Substitutions in a minibinder against a DUF4101 protein from Okeania

The surface covered by the binder lay where helices meet strands in the DUF4101 domain-containing protein from Okeania, and it mixed aromatic, polar and charged side chains. The binder was a 68-residue chain with two helices. All structures and binding outcomes here were computed rather than measured.

Target sequence: MVPVNDAPRLIGFSNADSSILTSESAVKVVRDWLEIKGEVLGSPPNRQLLSEYTVGAYYDKTWGTIDWLIKNRAYYTYDKPSVELVGNFQLSGKLATIDVQVYEFTTLHYIAGGTYPEPSSGIYRFTLEFSNGKWKIAKTTRLD

Starting binder sequence: QRRRRSLRGLSEEEREALMEMLDEAFDRLYAKVLRIFRRHGVSPEEQRRVMDDLNKFAARFMARLQGI

In silico complex, binder last:
Amino acid sequence: MVPVNDAPRLIGFSNADSSILTSESAVKVVRDWLEIKGEVLGSPPNRQLLSEYTVGAYYDKTWGTIDWLIKNRAYYTYDKPSVELVGNFQLSGKLATIDVQVYEFTTLHYIAGGTYPEPSSGIYRFTLEFSNGKWKIAKTTRLD
Amino acid sequence: QRRRRSLRGLSEEEREALMEMLDEAFDRLYAKVLRIFRRHGVSPEEQRRVMDDLNKFAARFMARLQGI
Repeated sequence: MVPVNDAPRLIGFSNADSSILTSESAVKVVRDWLEIKGEVLGSPPNRQLLSEYTVGAYYDKTWGTIDWLIKNRAYYTYDKPSVELVGNFQLSGKLATIDVQVYEFTTLHYIAGGTYPEPSSGIYRFTLEFSNGKWKIAKTTRLD
Repeated sequence: QRRRRSLRGLSEEEREALMEMLDEAFDRLYAKVLRIFRRHGVSPEEQRRVMDDLNKFAARFMARLQGI
């Protein structure tokens, strides 16, 4: 099936400088990542997709989580993620931060058997970095 | 002089080092538990119950280290 229409915007006048970010689009960056994270940390894992959404310390941490999952023959599934703006959006060049309330229901599955739900809820500061033409998750800090 | 009170005060490097240390500790614990099961002839049902408890503990800890 053909994926979502990715037709380019109007020439030269809209998103030629894709480093521009608003609080609403920053929340979308976070939400998009949380919605795709199950494909990254699933079975099989997807390190290429990880690199498309993440960078820096968050990339390194999540790469390590993939290593642990592979070693332990385990994977994550996620359902019902939600992201709500809390505030404190800041943008400086190619770096941004935003505070969001996140809810997600995480389950660890061992391939040999056993499932272990670990739901997550909290307020997080996401640090975003513009890299390779896209805003990516660079760091997360739990605030509450 | 103040001390750290929670895992939230760790740097990313400290968190990664802790994750590696705990993963190695879990490996050693699992190996010792399996050896005990073999030595004492623990039933498959009791083995499964104990391994589920260990897996649940490990899953909770790894979820905390990954965070969001």

Each variant was built from and compared with the reference, meaning the best design so far, which at first was the starting binder.

The R8K/D23E/A59G/Q66H variant was predicted to be a much weaker binder. In the reference, binder Arg8 hydrogen-bonded to the backbone of target Asp144, Asp23 engaged target Trp68 and Lys71, Ala59 lay against target Leu108 and Tyr116, and Gln66 hydrogen-bonded to target Lys61, Thr62 and Thr65. The variant could not be docked reliably, and no single substitution could be blamed.

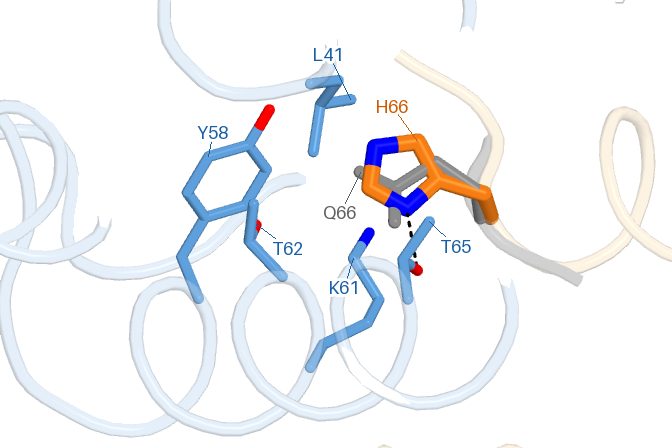
Q66H beside target Tyr58, Lys61, Thr62 and Thr65, with the old side chain gray, the new one orange and target residues blue. Throughout, dashed lines are the polar contacts of just the one model drawn; a bond that most other predictions lack is treated as absent in the text.

The binder was changed by A58E, and predicted binding was impaired. Ala58, in its second helix, had only grazed target Tyr110. The glutamate reached target Trp68, but binder Gln66 lost its hydrogen bond to target Thr62. A larger, charged group beside an aromatic ring may have disturbed the helix's seating.

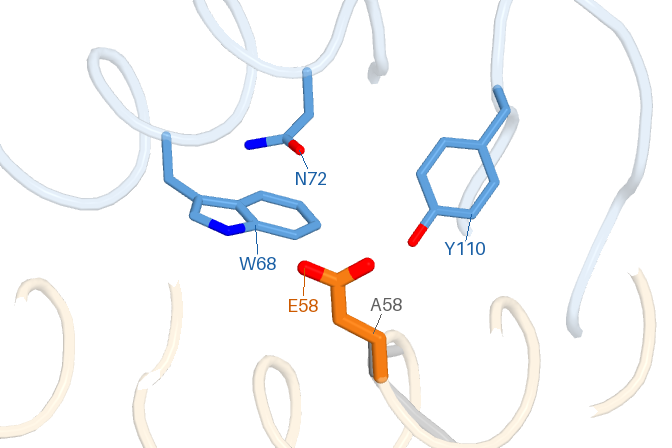
A58E with target Trp68, Asn72 and Tyr110.

Predicted affinity after R8I stood about level with the reference. Isoleucine, in the binder's N-terminal loop, gave up the hydrogen bond to target Asp144 and found no lasting contact, suggesting that this bond mattered little. Arg8 was retained.

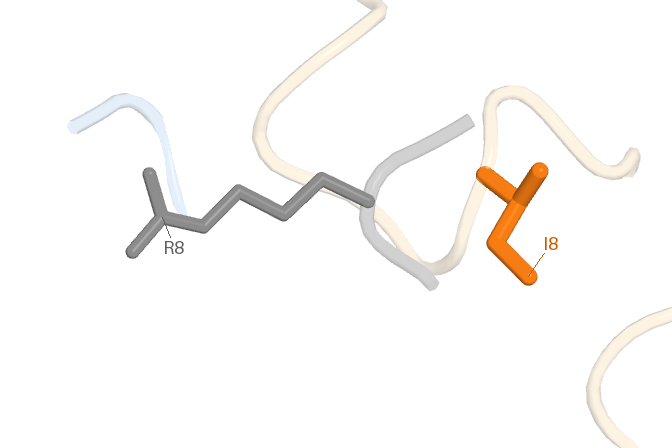
R8I, with the old binder laid onto the new pose and no target residue close enough to draw.

Following Q66L, predicted binding was sharply reduced, and no dependable pose emerged. Binder Gln66, late in the second helix, had hydrogen-bonded to target Thr62 and Thr65 and made a backbone-mediated bond with target Lys61. Leucine is similar in size but lacks the amide, so the threonine hydroxyls probably needed a polar partner.

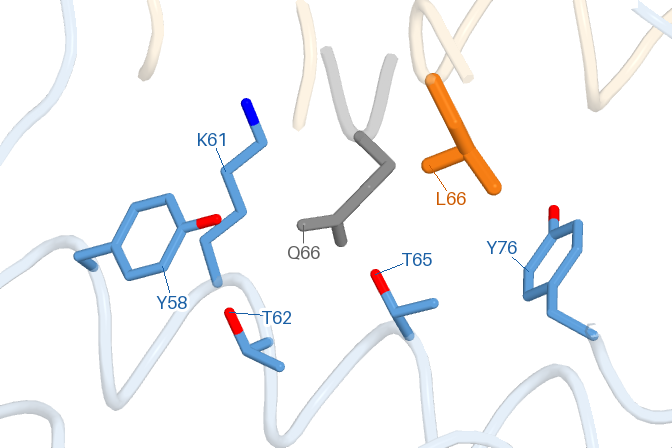
Q66L with target Tyr58, Lys61, Thr62, Thr65 and Tyr76.

The I68M change hurt predicted binding. The binder's terminal Ile68 had nestled among target Val102, Glu104, Tyr124, Phe126 and Thr140. Methionine kept the backbone bonds to target Lys37 and Tyr58, but exchanged Phe126 and Thr140 for Ser120. Its long, flexible chain seemed to suit this pocket less than a compact one.

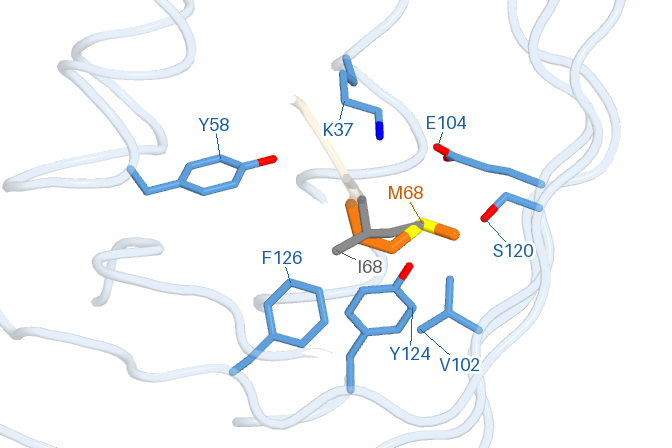
I68M with target Val102, Glu104, Ser120, Tyr124 and Phe126.

The D27Q variant was modelled as neither clearly stronger nor weaker. In the binder's first helix, a salt bridge to target Lys71 gave way to a hydrogen bond to target Asn72, apparently an even trade. Asp27 stayed.

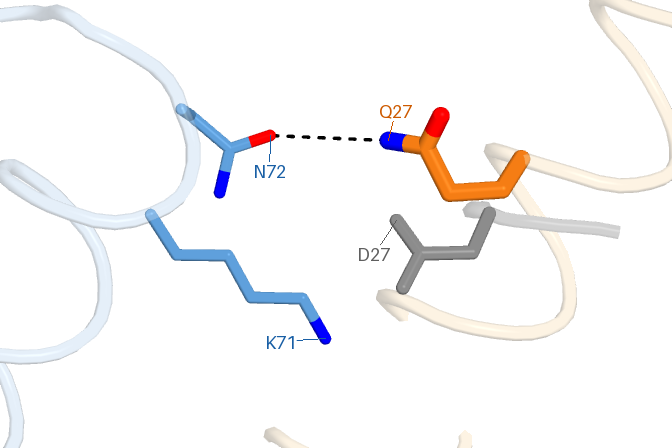
D27Q with target Lys71 and Asn72.

The binder next received E12P/E16K/Y30F/R60K, and predicted binding was severely impaired, with no trustworthy pose. Binder Glu12 had rested on target Ala57, Glu16 had no stable partner, Tyr30 skimmed target Tyr110, and Arg60 paired with target Glu118. Proline can disrupt a helix and lysine reversed the charge at position 16, but these effects were not separated.

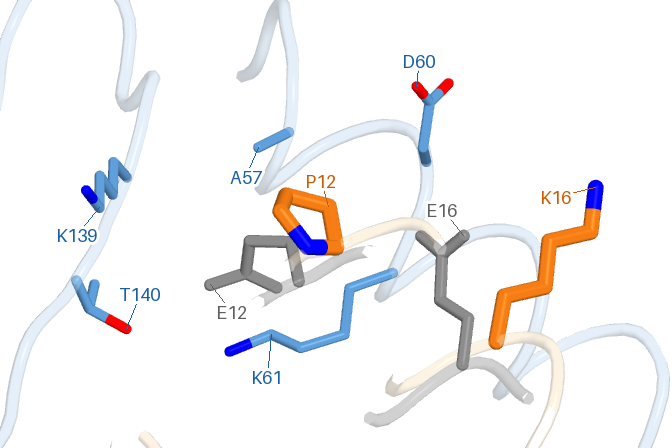
E12P and E16K with target Ala57, Asp60, Lys61, Lys139 and Thr140.

Computed affinity after M62I stood above that of the reference. Both side chains at this position in the binder's second helix packed against target Trp68, so the contacts did not explain the gain. This variant became the reference.

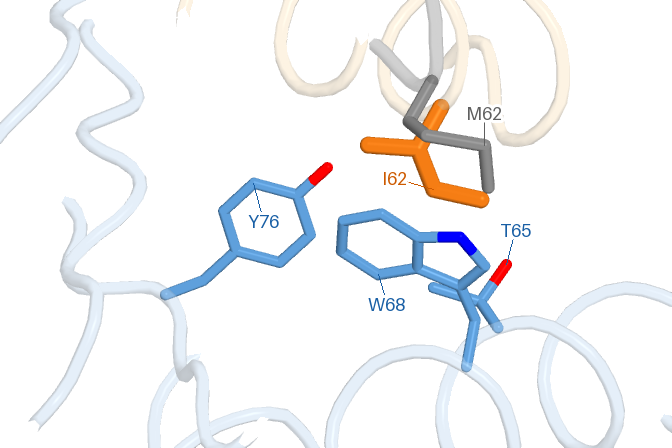
M62I with target Thr65, Trp68 and Tyr76.

Following I62N, predicted binding was reduced. Asparagine still touched target Trp68 and added a hydrogen bond to target Tyr76, while binder Met19 lost contact with target Gly64. The new bond probably did not repay placing a polar amide against the indole ring.

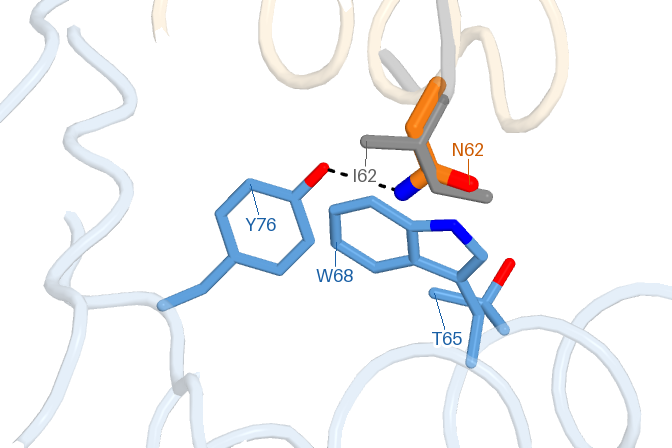
I62N with target Thr65, Trp68 and Tyr76.

The I68P change helped predicted binding. Proline kept the backbone bond to target Tyr58 and the packing on target Tyr124 and Phe126, although it shed isoleucine's other contacts. Binder Glu12 gained packing on target Tyr58 and Lys61 and a salt bridge to the latter, while binder Met19 left target Gly64. A rigid ring against aromatic residues may have steadied the terminus and let the first helix settle differently. The reference now carried M62I/I68P.

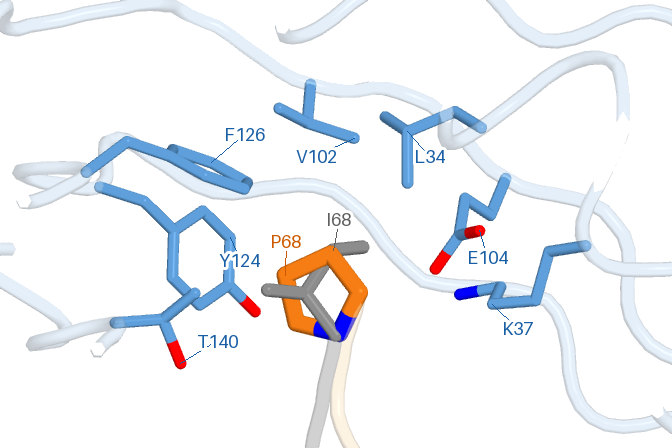
I68P with target Val102, Glu104, Tyr124, Phe126 and Thr140.

The E12T variant was predicted to be the weaker binder. In the reference, binder Glu12 lay against target Ala57, Tyr58, Lys61 and Lys139, with a salt bridge to Lys61 and hydrogen bonds to target Thr140. Threonine kept only Ala57, and binder Asp52 stopped packing on target Tyr116. Threonine presumably lacked both the reach and the charge for this lysine-flanked site.

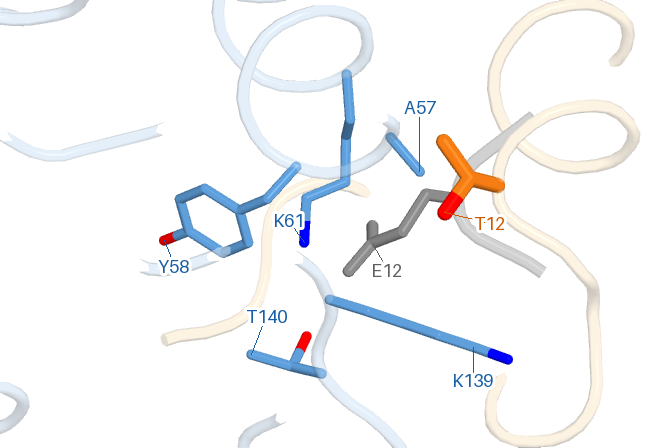
E12T with target Ala57, Tyr58, Lys61, Lys139 and Thr140.

The binder was changed by A63I, and modelled binding was impaired. Ala63, in its second helix, had touched target Glu118 and made a backbone bond to target Tyr76. Isoleucine lost that bond but packed on target Tyr76, Thr106 and Glu118, and binder Gln66 also gained contact with Tyr76. In the first helix, Met19 moved from target Thr65 to Trp68, Glu12 lost its salt bridge to target Lys61, and Asp23 lost packing on target Lys71. With these neighbours, the added bulk may have gained local contact at that helix's expense.

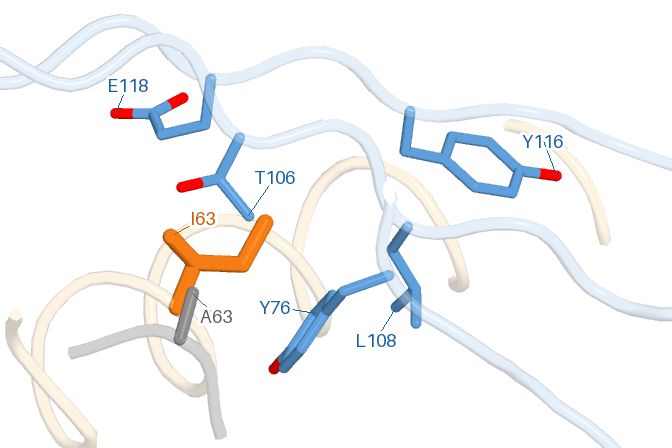
A63I with target Tyr76, Thr106, Leu108, Tyr116 and Glu118.

Predicted affinity after M19I/D27Y/N55A/P68I fell far below that of the reference, and the pose was uncertain. Binder Met19 had touched target Thr65, Asp27 had paired with target Lys71, Asn55 had lain against target Tyr110 and Tyr116, and Pro68 against target Tyr124 and Phe126. The last substitution undid an earlier gain, but its share of the loss was unknown.

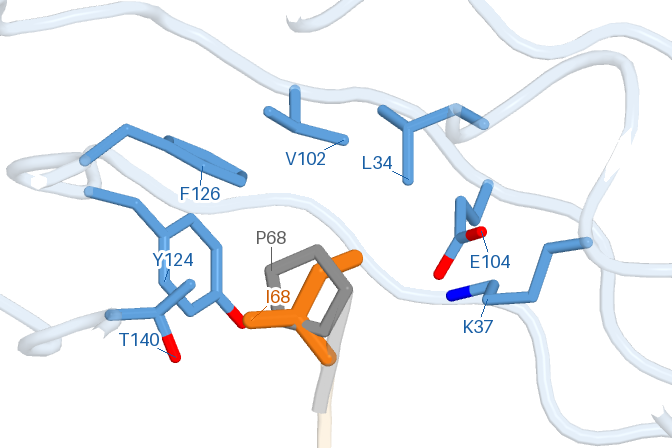
P68I with target Val102, Glu104, Tyr124, Phe126 and Thr140.

Following N55Y, predicted binding was greatly reduced. Tyrosine in the binder's second helix kept the packing and backbone bond with target Tyr110 but lost target Tyr116. Binder Arg15 came against target Lys61, and binder Glu16 approached the like-charged target Asp60. The ring was perhaps too large to sit against both tyrosines as asparagine had.

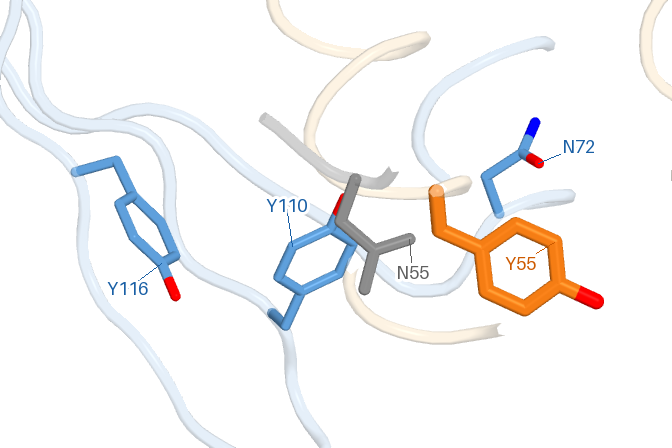
N55Y with target Asn72, Tyr110 and Tyr116.

The E16V change was about neutral for predicted binding. Glu16, in the binder's first helix, had touched target Asp60 and Lys61. Valine kept only Lys61, and binder Arg8 gained contact with target Asp144. With both charges nearby, the acid may have offered little net benefit. The reference was unchanged.

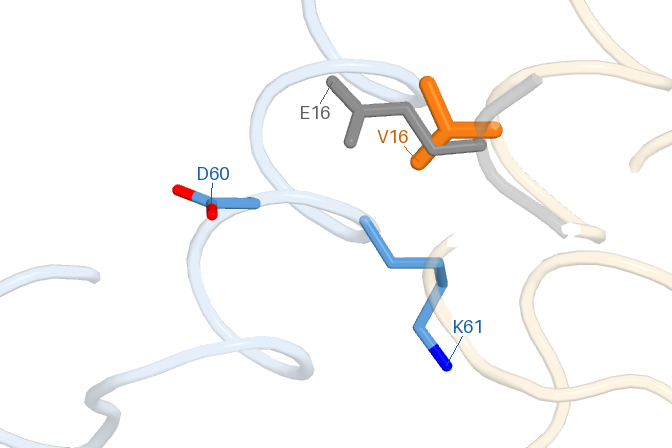
E16V with target Asp60 and Lys61.

The R5E/R8A/I62M/A63I variant was predicted to be the stronger binder and became the reference. Binder position 5 made no lasting contact before or after. Ala8 still touched target Arg142, losing the bond to target Asp144 but also a clash of positive charges. Met62 stayed on target Trp68 and made a backbone bond to target Tyr76, while Ile63 packed on target Tyr76, Thr106 and Glu118. Binder Met19 gained target Lys61, and Pro68 gained target Val102. Since A63I alone had lowered predicted binding and Met62 had earlier trailed isoleucine, these residues seemed to depend on context, and no one substitution could be credited.

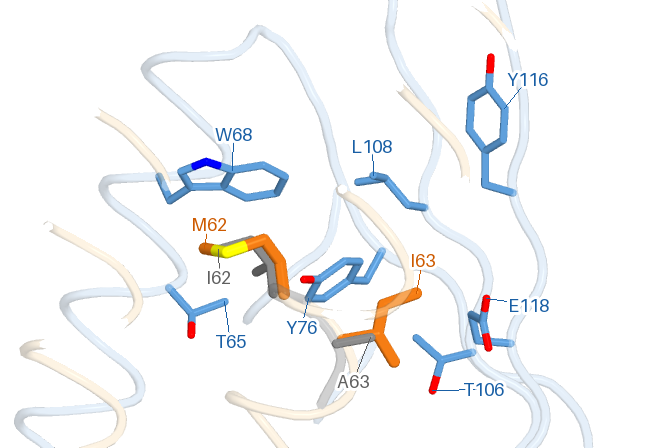
A63I and I62M with target Trp68, Tyr76, Thr106 and Glu118.

The binder was changed by R15Q/D23E/M62L/Q66M, and predicted binding was heavily impaired. Binder Gln15 lost arginine's hydrogen bond to target Thr140. Glu23 and Leu62 still touched target Trp68, but Glu23 lost the hydrogen bond to it and the salt bridge to target Lys71, and Leu62 lost the backbone bond to target Tyr76. Met66 lacked glutamine's bonds to target Tyr58, Thr62 and Thr65. The loss of so much polar pairing was a plausible cause, consistent with Q66L, though no substitution was isolated.

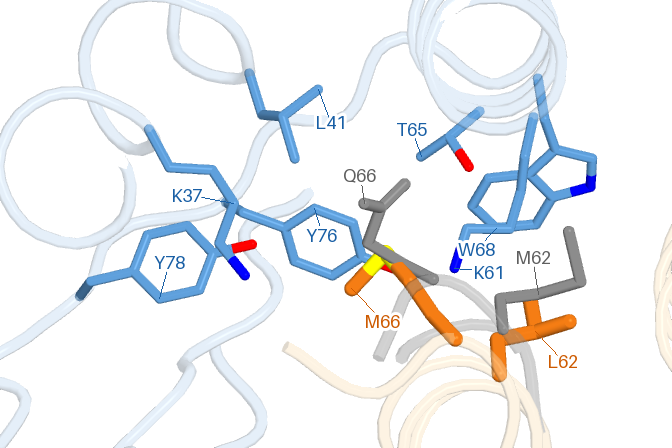
Q66M and M62L with target Lys61, Thr65, Trp68 and Tyr76.

Predicted affinity after E12W stood far below that of the reference. Like threonine, tryptophan kept only target Ala57, forfeiting the salt bridge to target Lys61 and the bonds to target Thr140. Binder Arg15 also lost Thr140, and binder Glu16 and Met19 lost Lys61. Bulk apparently could not replace the carboxylate.

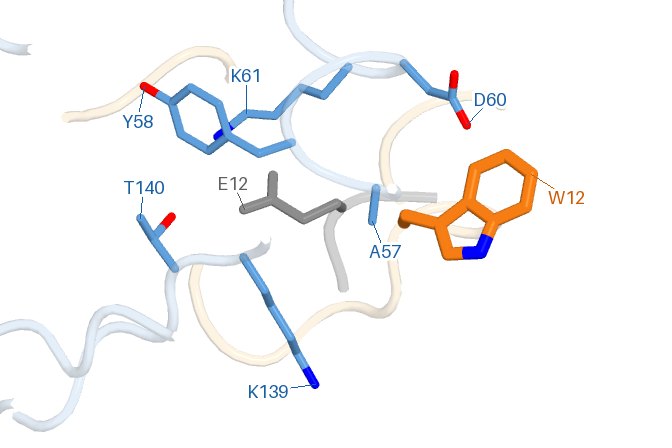
E12W with target Ala57, Tyr58, Lys61, Lys139 and Thr140.

The best design overall carried R5E/R8A/A63I/I68P, with position 62 back at methionine. It had a confidently modelled interface and was predicted to bind far better than the start.

Final binder sequence: QRRRESLAGLSEEEREALMEMLDEAFDRLYAKVLRIFRRHGVSPEEQRRVMDDLNKFAARFMIRLQGP

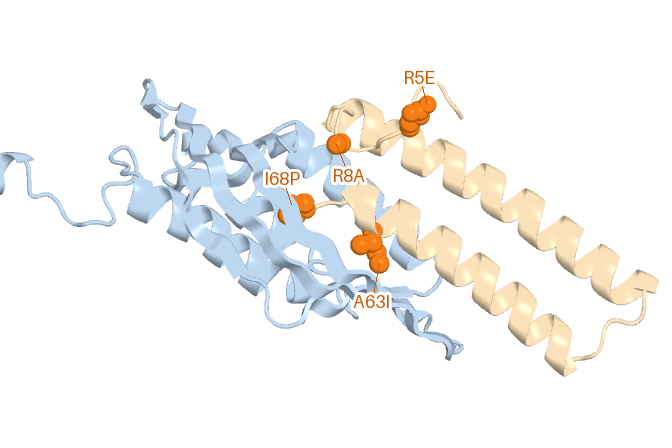
The final complex, with the target pale blue, the binder pale orange and side chains that differ from the start as orange spheres.

The predictions favored two polar anchors on the binder: Glu12, pairing with target Lys61 and Thr140, and Gln66, hydrogen-bonding to target Tyr58, Thr62 and Thr65. They also favored a compact Pro68 against target Tyr124 and Phe126, a nonpolar methionine or isoleucine at 62 against target Trp68, and the small Asn55 against target Tyr110 and Tyr116. Binder Ile63 was favored only alongside its accompanying substitutions. Binder Asp23, Ala59 and Arg60 kept their contacts with target Lys71, Leu108 and Glu118, respectively, but were never tested alone, while positions 8, 16 and 27 each tolerated a change. The predictions argued against removing the acid at binder position 12, a hydrophobic residue at 66, a bulky ring at 55, glutamate at 58, asparagine at 62 and a long, flexible chain at 68.